# Shaping a nanobody against a Cellvibrio DUF5329 protein

The target is a DUF5329 domain-containing protein from an unclassified Cellvibrio, possibly a single domain of it: MKHILSLVLLSLCFATHAEDLDLSTKQEIEHLFNYLKDSGCEFNRNGTWYGSSEAVNHLRKKYDYLVGKGMLTSSEAFIQKAASESSMSGKPYQVKCAEKEVVLSSLWFTAELKKYRNSHSR

The starting binder is a nanobody: QVQLQESGGGLVQPGGSLRLSCAASGSISSGDDVGWYRQAPGKQREPVAISLRPDFLEYAEPVKGRFTISRDNAQNKVYLQMNSLKPEDTAVYYCWLKKLRAPGPSWGQGTQVTVSS

Co-folded model of the target and the binder:
């Protein structure tokens, strides 16, 4: 009767194991994107300050690149490989929020990831 | 190991244009990274343009809006279109290619670009 299901299930299992980030990592990275988007902060890339919307746009393109190369295994890898420094110059990205001191983007995102995990892991 | 050869350099007046070409001896795949560097006399080699996959492009600030990197994977070529050239663009231009799984990039031999009246 339903012997077709066996073939389809085997194909789907094969397709999903090698290439996808797990759901919790995707949720963490999406939170980090929303955190930047809603921050109202400025983001320094290669010496130029960008608004949060432009910064999200840039980091999403890097995220898509890294996913396409199979180079993302965790939220920490996203912060390190996409959100920490320029692929062009190697210069660290920086974040400036209103009247606060400029901080490294890597530290800014890492602090938020820790907060997110503390509120969701329990 | 992939061999790279640049061409299309030369002497051009300020405001002029040149199109550099880089021929690869092997395949260029959509998963590969390509780019252009330059080295002016007495200076260190610096990045000009990179293409991380065909759809993620990044340019050095001095060349944004004037230079465009592109590739033709069917012909195993990388291009740099240089418009509105300035004297400070004078340099030897090198292409490079990093295959997805290679330990490091391959470099071309370079082509001279001279922008002078």
């Amino acid at each position: 009767m339903k012997h077709i299901l066996s073939l389809v299930l085997l194909s789907l299992c094969f397709a999903t194991h090698a290439e996808d980030l797990d759901l919790s990592t995707k949720q963490e990275i999406e939170h980090l994107f929303n955190y930047l988007k809603d921050s109202g902060c400025e983001f320094n890339r290669n010496g130029t300050w960008y608004g949060s919307s432009e910064a999200v746009n840039h980091l999403r393109k890097k995220y898509d690149y890294l996913v396409g190369k199979g180079m993302l295994t965790s939220s920490e890898a996203f912060i390190q490989k996409a959100a920490s420094e320029s692929s062009m110059s190697g210069k660290p990205y920086q974040v400036k929020c209103a009247e606060k001191e400029v901080v490294l983007s890597s530290l800014w995102f890492t602090a938020e990831l820790k907060k997110y995990r503390n509120s969701h892991s329990r | 190991q992939v061999q790279l050869q640049e061409s299309g350099g030369g002497l051009v007046q300020p405001g002029g244009s040149l199109r550099l070409s880089c021929a690869a001896s092997g395949s260029i795949s959509s998963g590969d990274d390509v780019g252009w560097y330059r080295q002016a006399p007495g200076k260190q080699r610096e990045p000009v343009a990179i293409s991380l996959r065909p759809d993620f492009l990044e340019y050095a600030e001095p060349v944004k809006g004037r230079f465009t990197i592109s590739r033709d994977n069917a012909q195993n070529k990388v291009y740099l279109q240089m418009n509105s050239l300035k004297p400070e663009d004078t340099a030897v231009y090198y292409c490079w290619l990093k295959k997805l799984r290679a330990p490091g990039p391959s470099w071309g031999q370079g082509t001279q670009v001279t922008v002078s009246s």

The site spans helical target residues from H58 to K69, strand residues R45, T48 and Y50, and loop residues including N46 and S86 to M88. Nanobody residues are numbered sequentially, and its binding loops are CDR1, CDR2 and CDR3. All structures and outcomes here are computed, with no experimental check.

## 1. What do R53P and E58D do?

Both positions lie in CDR2 of the starting nanobody, which has no reliable pose to read contacts from. The pair brings a large predicted gain and becomes the current lead. P53 rests against target Y65, while D58 forms a salt bridge with target R45, hydrogen-bonds to N46 and S86, and touches H58 and M88. Proline may stiffen the loop, though neither mutation is tested alone.

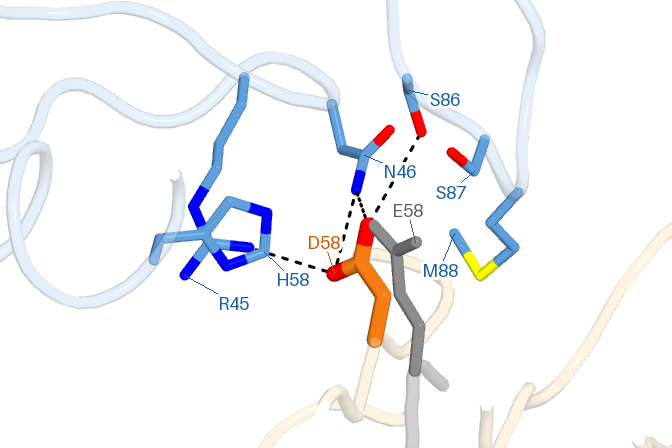
E58D near target R45, N46 and S86, with the old side chain gray, the new one orange and target residues blue. The close-ups each come from a single predicted structure, whose polar contacts are dashed; some don't hold up in repeat predictions, and the text doesn't count them.

## 2. What follows from F56W and D58E?

In CDR2, F56 lies against target H58, K61 and K62, and D58 holds the contacts just described. This candidate is predicted to bind better and takes over as the current lead.

W56 keeps target K61 and K62, trading H58 for Y65 and S87. The restored E58 retains only R45 and M88. Elsewhere, binder I50 leaves target S87 and binder E61 loses its hydrogen bond to target T48. Tryptophan's broader ring may outweigh these losses.

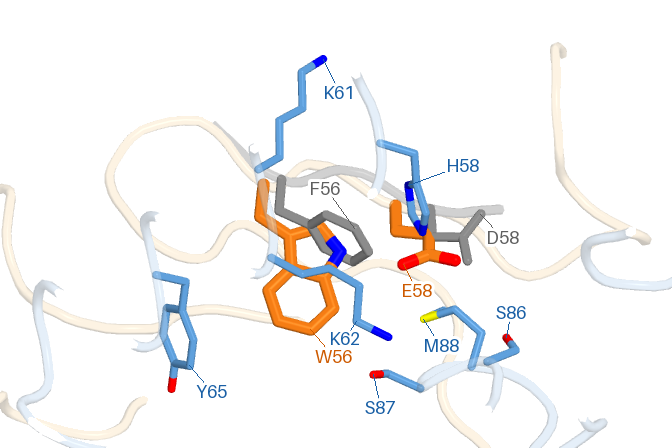
D58E and F56W beside target K61, K62, Y65 and M88.

## 3. How do G31I, P54D, Y59L and L100F fare?

Binder G31 (CDR1) hydrogen-bonds through its backbone to target K69, which L100 (CDR3) also touches. In CDR2, P54 meets target D64 and Y59 grazes M88. The modelled interaction gets much weaker, leaving no reliable pose. Repulsion between D54 and target D64 is one possible cause.

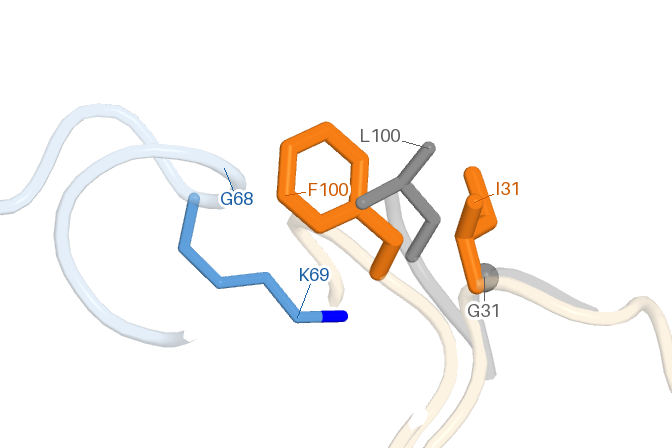
L100F and G31I overlaid on the earlier pose, near target G68 and K69.

## 4. What about D33K, W56F, E58F and Y59I?

D33 in CDR1 forms a salt bridge with target K69 and both touches and hydrogen-bonds to Y65. W56 covers the target helix, E58 pairs with target R45, and Y59 brushes M88. The set is predicted to be severely damaging, and no dependable pose emerges. Losing both acidic partners, with K33 now facing a lysine, probably contributes.

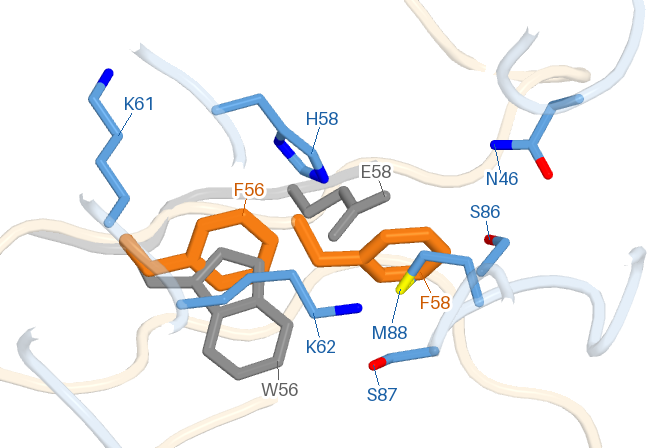
W56F and E58F on the earlier pose, near target K61, K62 and M88.

## 5. Where do D33S, I50L, P53Y and D55L lead?

Binder D33 and P53 share target Y65, I50 in CDR2 touches M88, and D55 lies against K61, close to the like-charged D64. A large predicted loss follows, with the pose uncertain. Any relief from repulsion at position 55 seems outweighed, perhaps by losing D33's salt bridge or P53's rigidity.

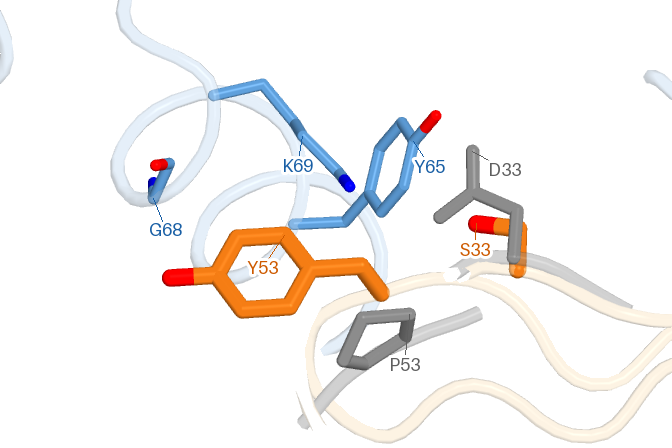
P53Y and D33S on the earlier pose, near target Y65 and K69.

## 6. What comes of D33Y, L52Q, W56F and E58G?

D33, W56 and CDR2's L52 all contact target Y65, while E58 pairs with target R45. The candidate is predicted to bind far worse and has no settled pose. It gives up salt bridges and nonpolar surface together, so the cause cannot be isolated.

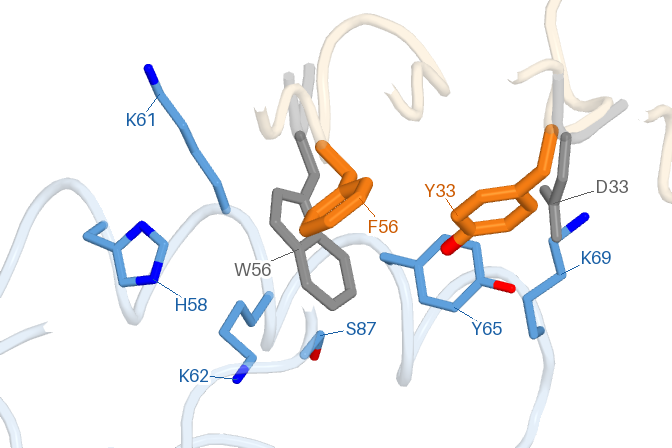
W56F and D33Y on the earlier pose, near target K62, Y65 and K69.

## 7. What happens with G31P and L52M?

G31's backbone bonds to target K69, and L52 sits against target Y65. The modelled interaction weakens sharply. P31 and M52 keep those contacts, but binder P53 loses touch with Y65. Proline's constrained backbone or methionine's longer chain may shift the neighbouring loop.

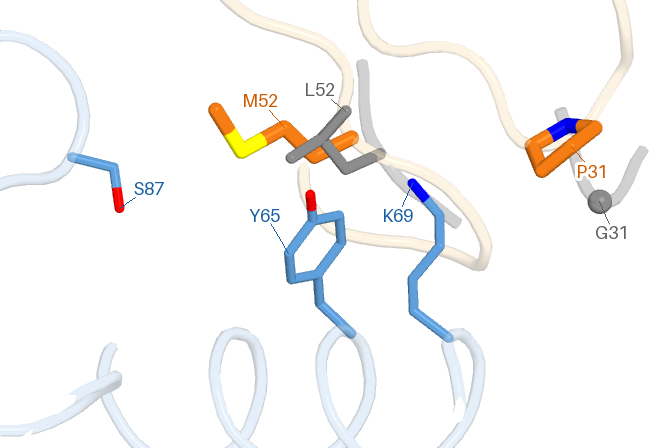
L52M and G31P near target Y65, K69 and S87.

## 8. How does D33S combine with L100F?

Both original residues meet target K69, and D33 also bonds to Y65. The result is a heavy predicted loss without a trustworthy pose. Serine cannot form the salt bridge, and phenylalanine may crowd the lysine; either could be responsible.

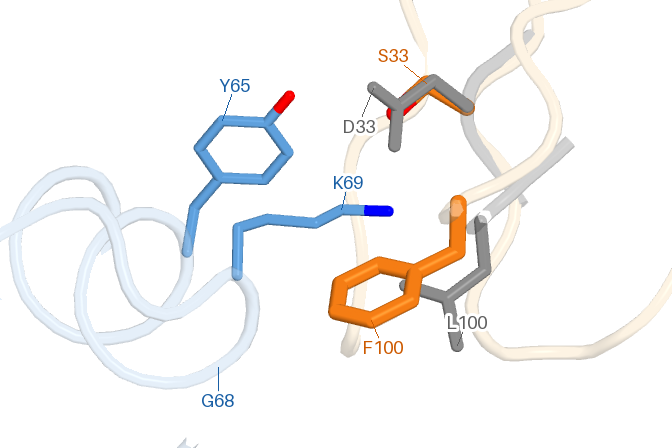
L100F and D33S on the earlier pose, near target Y65, G68 and K69.

## 9. What is the effect of G31W and I50V?

G31 offers its backbone to target K69, and I50 touches target M88. The pair is predicted to be tolerated, performing about the same, so the current lead stays. W31 preserves the backbone bond and reaches target G68, while V50 still meets M88. Position 31 apparently has room for bulk, plausibly because its bond needs no side chain.

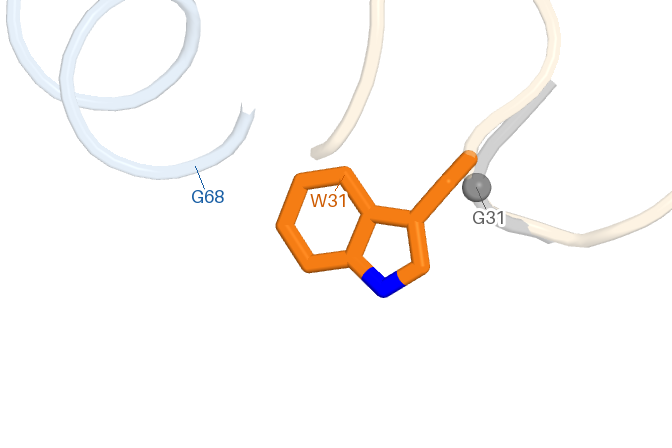
G31W beside target G68.

## 10. What do D55G and W56G change?

Both binder residues lie on target K61, with W56 extending to K62, Y65 and S87. Predicted binding is far worse, and the pose becomes unreliable. Adjacent glycines remove packing surface and probably loosen CDR2.

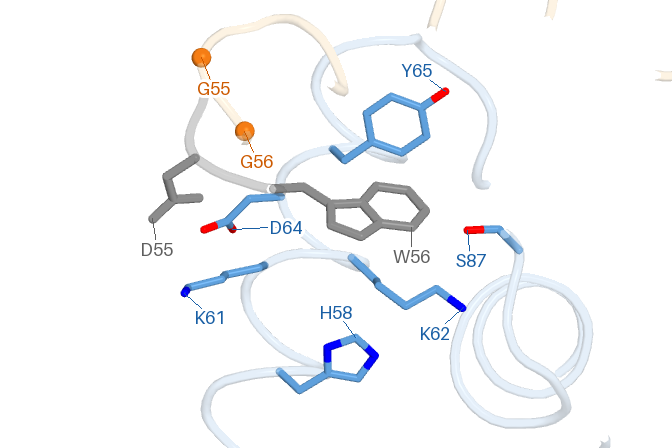
W56G and D55G near target K61, K62, D64 and Y65.

## 11. How do I50L and P54A play out?

I50 contacts target M88, and P54 contacts target D64. These modest substitutions are predicted to be very damaging. L50 still reaches M88, but A54 makes no stable contact, binder D55 moves away from target K61 and D64, and W56 leaves S87. This suggests a displaced CDR2, perhaps because proline was holding its shape.

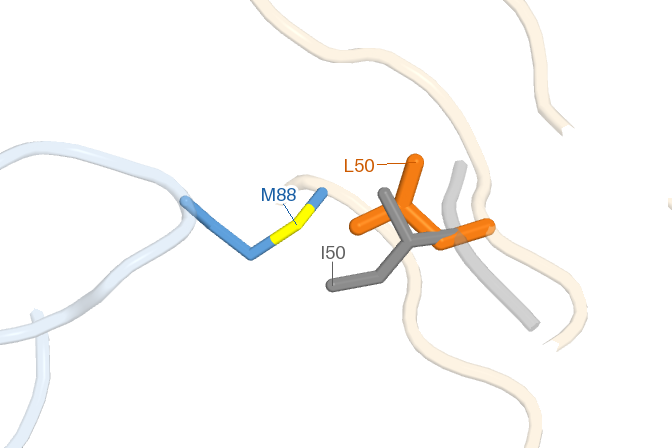
I50L beside target M88.

## 12. What results from P53E and W56S?

Both original side chains press on target Y65, and W56 also spans K61, K62 and S87. The predicted loss is large, with no convincing pose. Glutamate and serine are probably poor substitutes for rings against the tyrosine and the lysines' hydrocarbon stems.

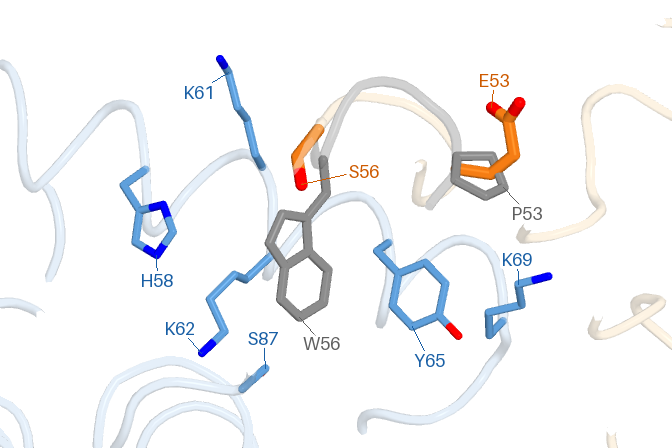
W56S and P53E on the earlier pose, near target K61, K62 and Y65.

## 13. What about G31Y, I50T, L52I and P54L?

These binder positions contact target K69, M88, Y65 and D64, respectively. The modelled interaction becomes far weaker, and its geometry is unresolved. Since candidate 9 accommodates a large ring at position 31, the CDR2 mutations are the likelier cause.

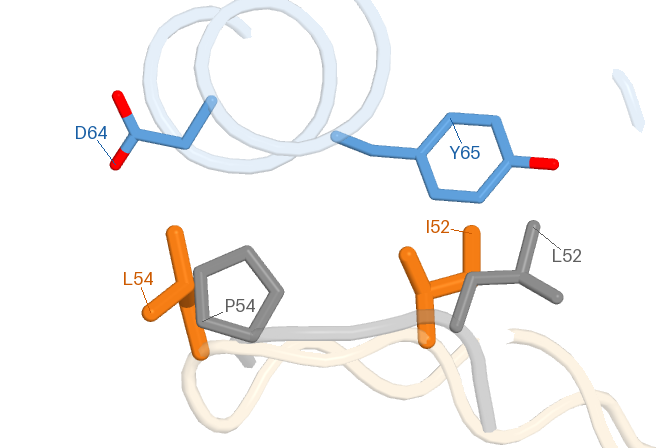
P54L and L52I on the earlier pose, near target D64 and Y65.

## 14. What do S30D, Y59S, L100G and P105E bring?

S30 (CDR1) and P105 (CDR3) have no stable target contact, Y59 skims target M88, and L100 leans on target K69. The combination is predicted to be advantageous and becomes the current lead.

G100 now hydrogen-bonds to target K69 through its backbone. Binder R101 also engages K69 and bonds to the backbone of target G68. S59 still skims M88, and D30 and E105 make no lasting contact. Glycine may let CDR3 settle closer, although the added acids could also help near this lysine-rich surface.

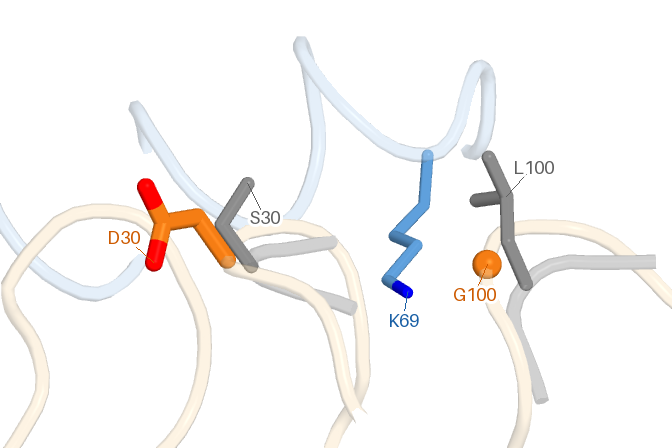
L100G and S30D, shown with target K69.

## 15. How do L52I, E58D, G100V and R101W fare?

L52 touches target Y65, E58 pairs with R45, and G100 and R101 engage the helix end at G68 and K69. A steep predicted loss leaves no credible pose. Aspartate at 58 is compatible with a pose in candidate 1, so suspicion falls more on bulk in CDR3 or altered branching at 52.

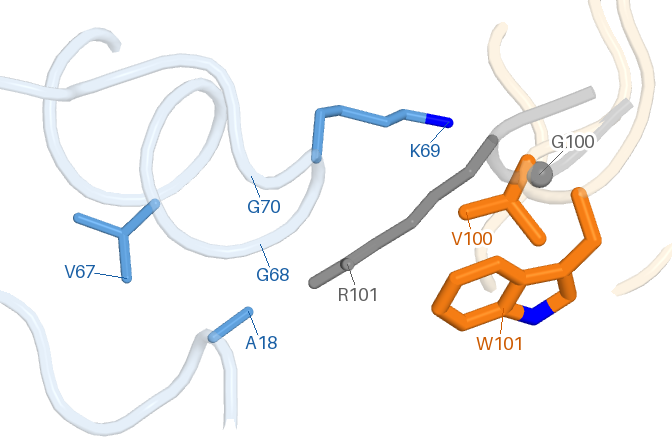
R101W and G100V on the earlier pose, near target V67 to G70.

## 16. What follows from D55V and S59D?

D55 rests on target K61 near D64, and S59 only grazes M88. This candidate is predicted to bind much worse. V55 still touches K61, the like-charge pairing is gone, and D59 still grazes M88, so the contacts do not explain the outcome.

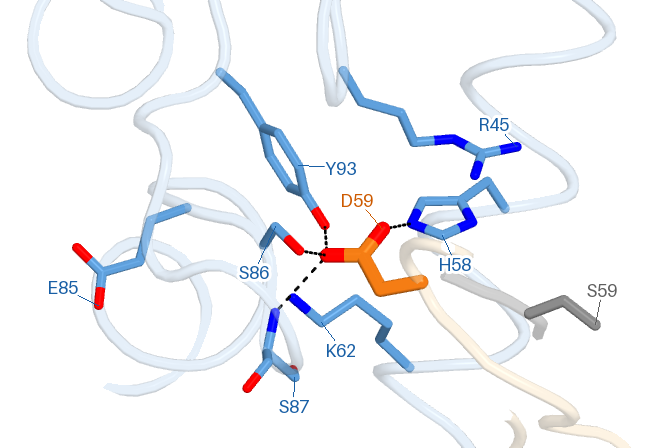
S59D near target R45, E85 and S86, with the old binder laid onto the new pose.

## 17. What happens with L52T, W56G, G100P and R101G?

L52 and W56 pack against target Y65, while G100 and R101 bond to K69 and G68. The mutations are predicted to be highly damaging, and no firm pose remains. Stripping side chains from both loops while constraining the backbone at 100 probably undermines both contact patches.

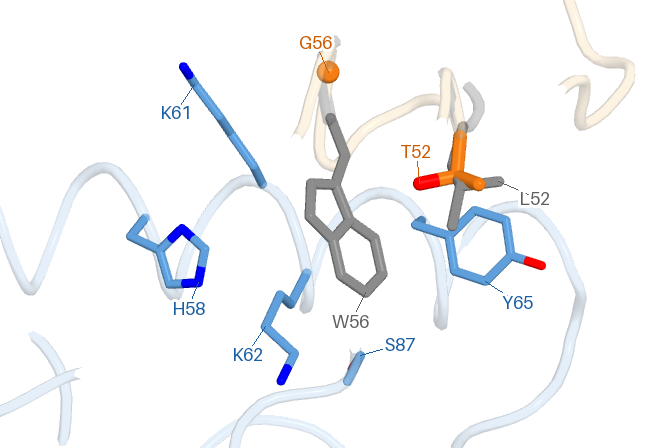
W56G and L52T on the earlier pose, near target K61, K62 and Y65.

## Which design comes out ahead?

Candidate 14 is best overall, with a confidently modelled interface and far better predicted binding than the start. It carries S30D, R53P, F56W, Y59S, L100G and P105E, with position 58 back at glutamate.

Its sequence is: QVQLQESGGGLVQPGGSLRLSCAASGSISDGDDVGWYRQAPGKQREPVAISLPPDWLESAEPVKGRFTISRDNAQNKVYLQMNSLKPEDTAVYYCWLKKGRAPGESWGQGTQVTVSS

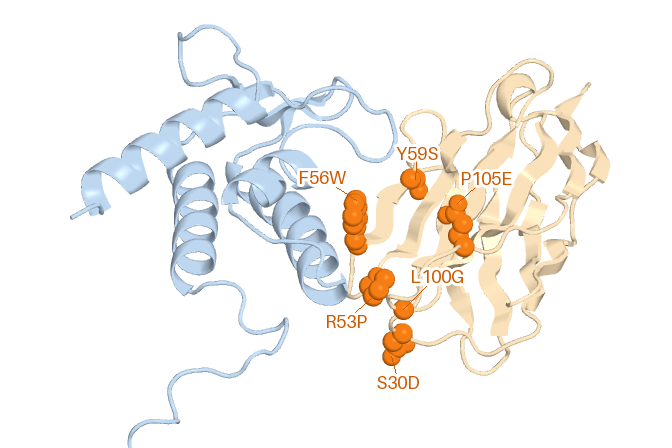
The final complex, with the target pale blue, the binder pale orange and side chains that differ from the start as orange spheres.

## What does this target want from a binder?

The predictions favor nonpolar packing around target Y65, supplied by binder L52, P53 and W56, with the tryptophan also covering target K61 and K62. They favor acids at binder positions 33 and 58, facing target K69 and R45. At the helix end, the preferred arrangement uses backbone bonds from binder 31 and G100 to target K69, with R101 reaching G68. Binder I50 and framework P47 cover target M88, and framework K64 hydrogen-bonds to target Y50.

Tryptophan at 31 with valine at 50 appears acceptable. Changes to avoid include replacing D33, shrinking W56, adding bulk at 100 and disturbing the L52 to D55 stretch, even to remove D55's apparent charge clash. Because every candidate combines mutations, these preferences are inferences about individual positions.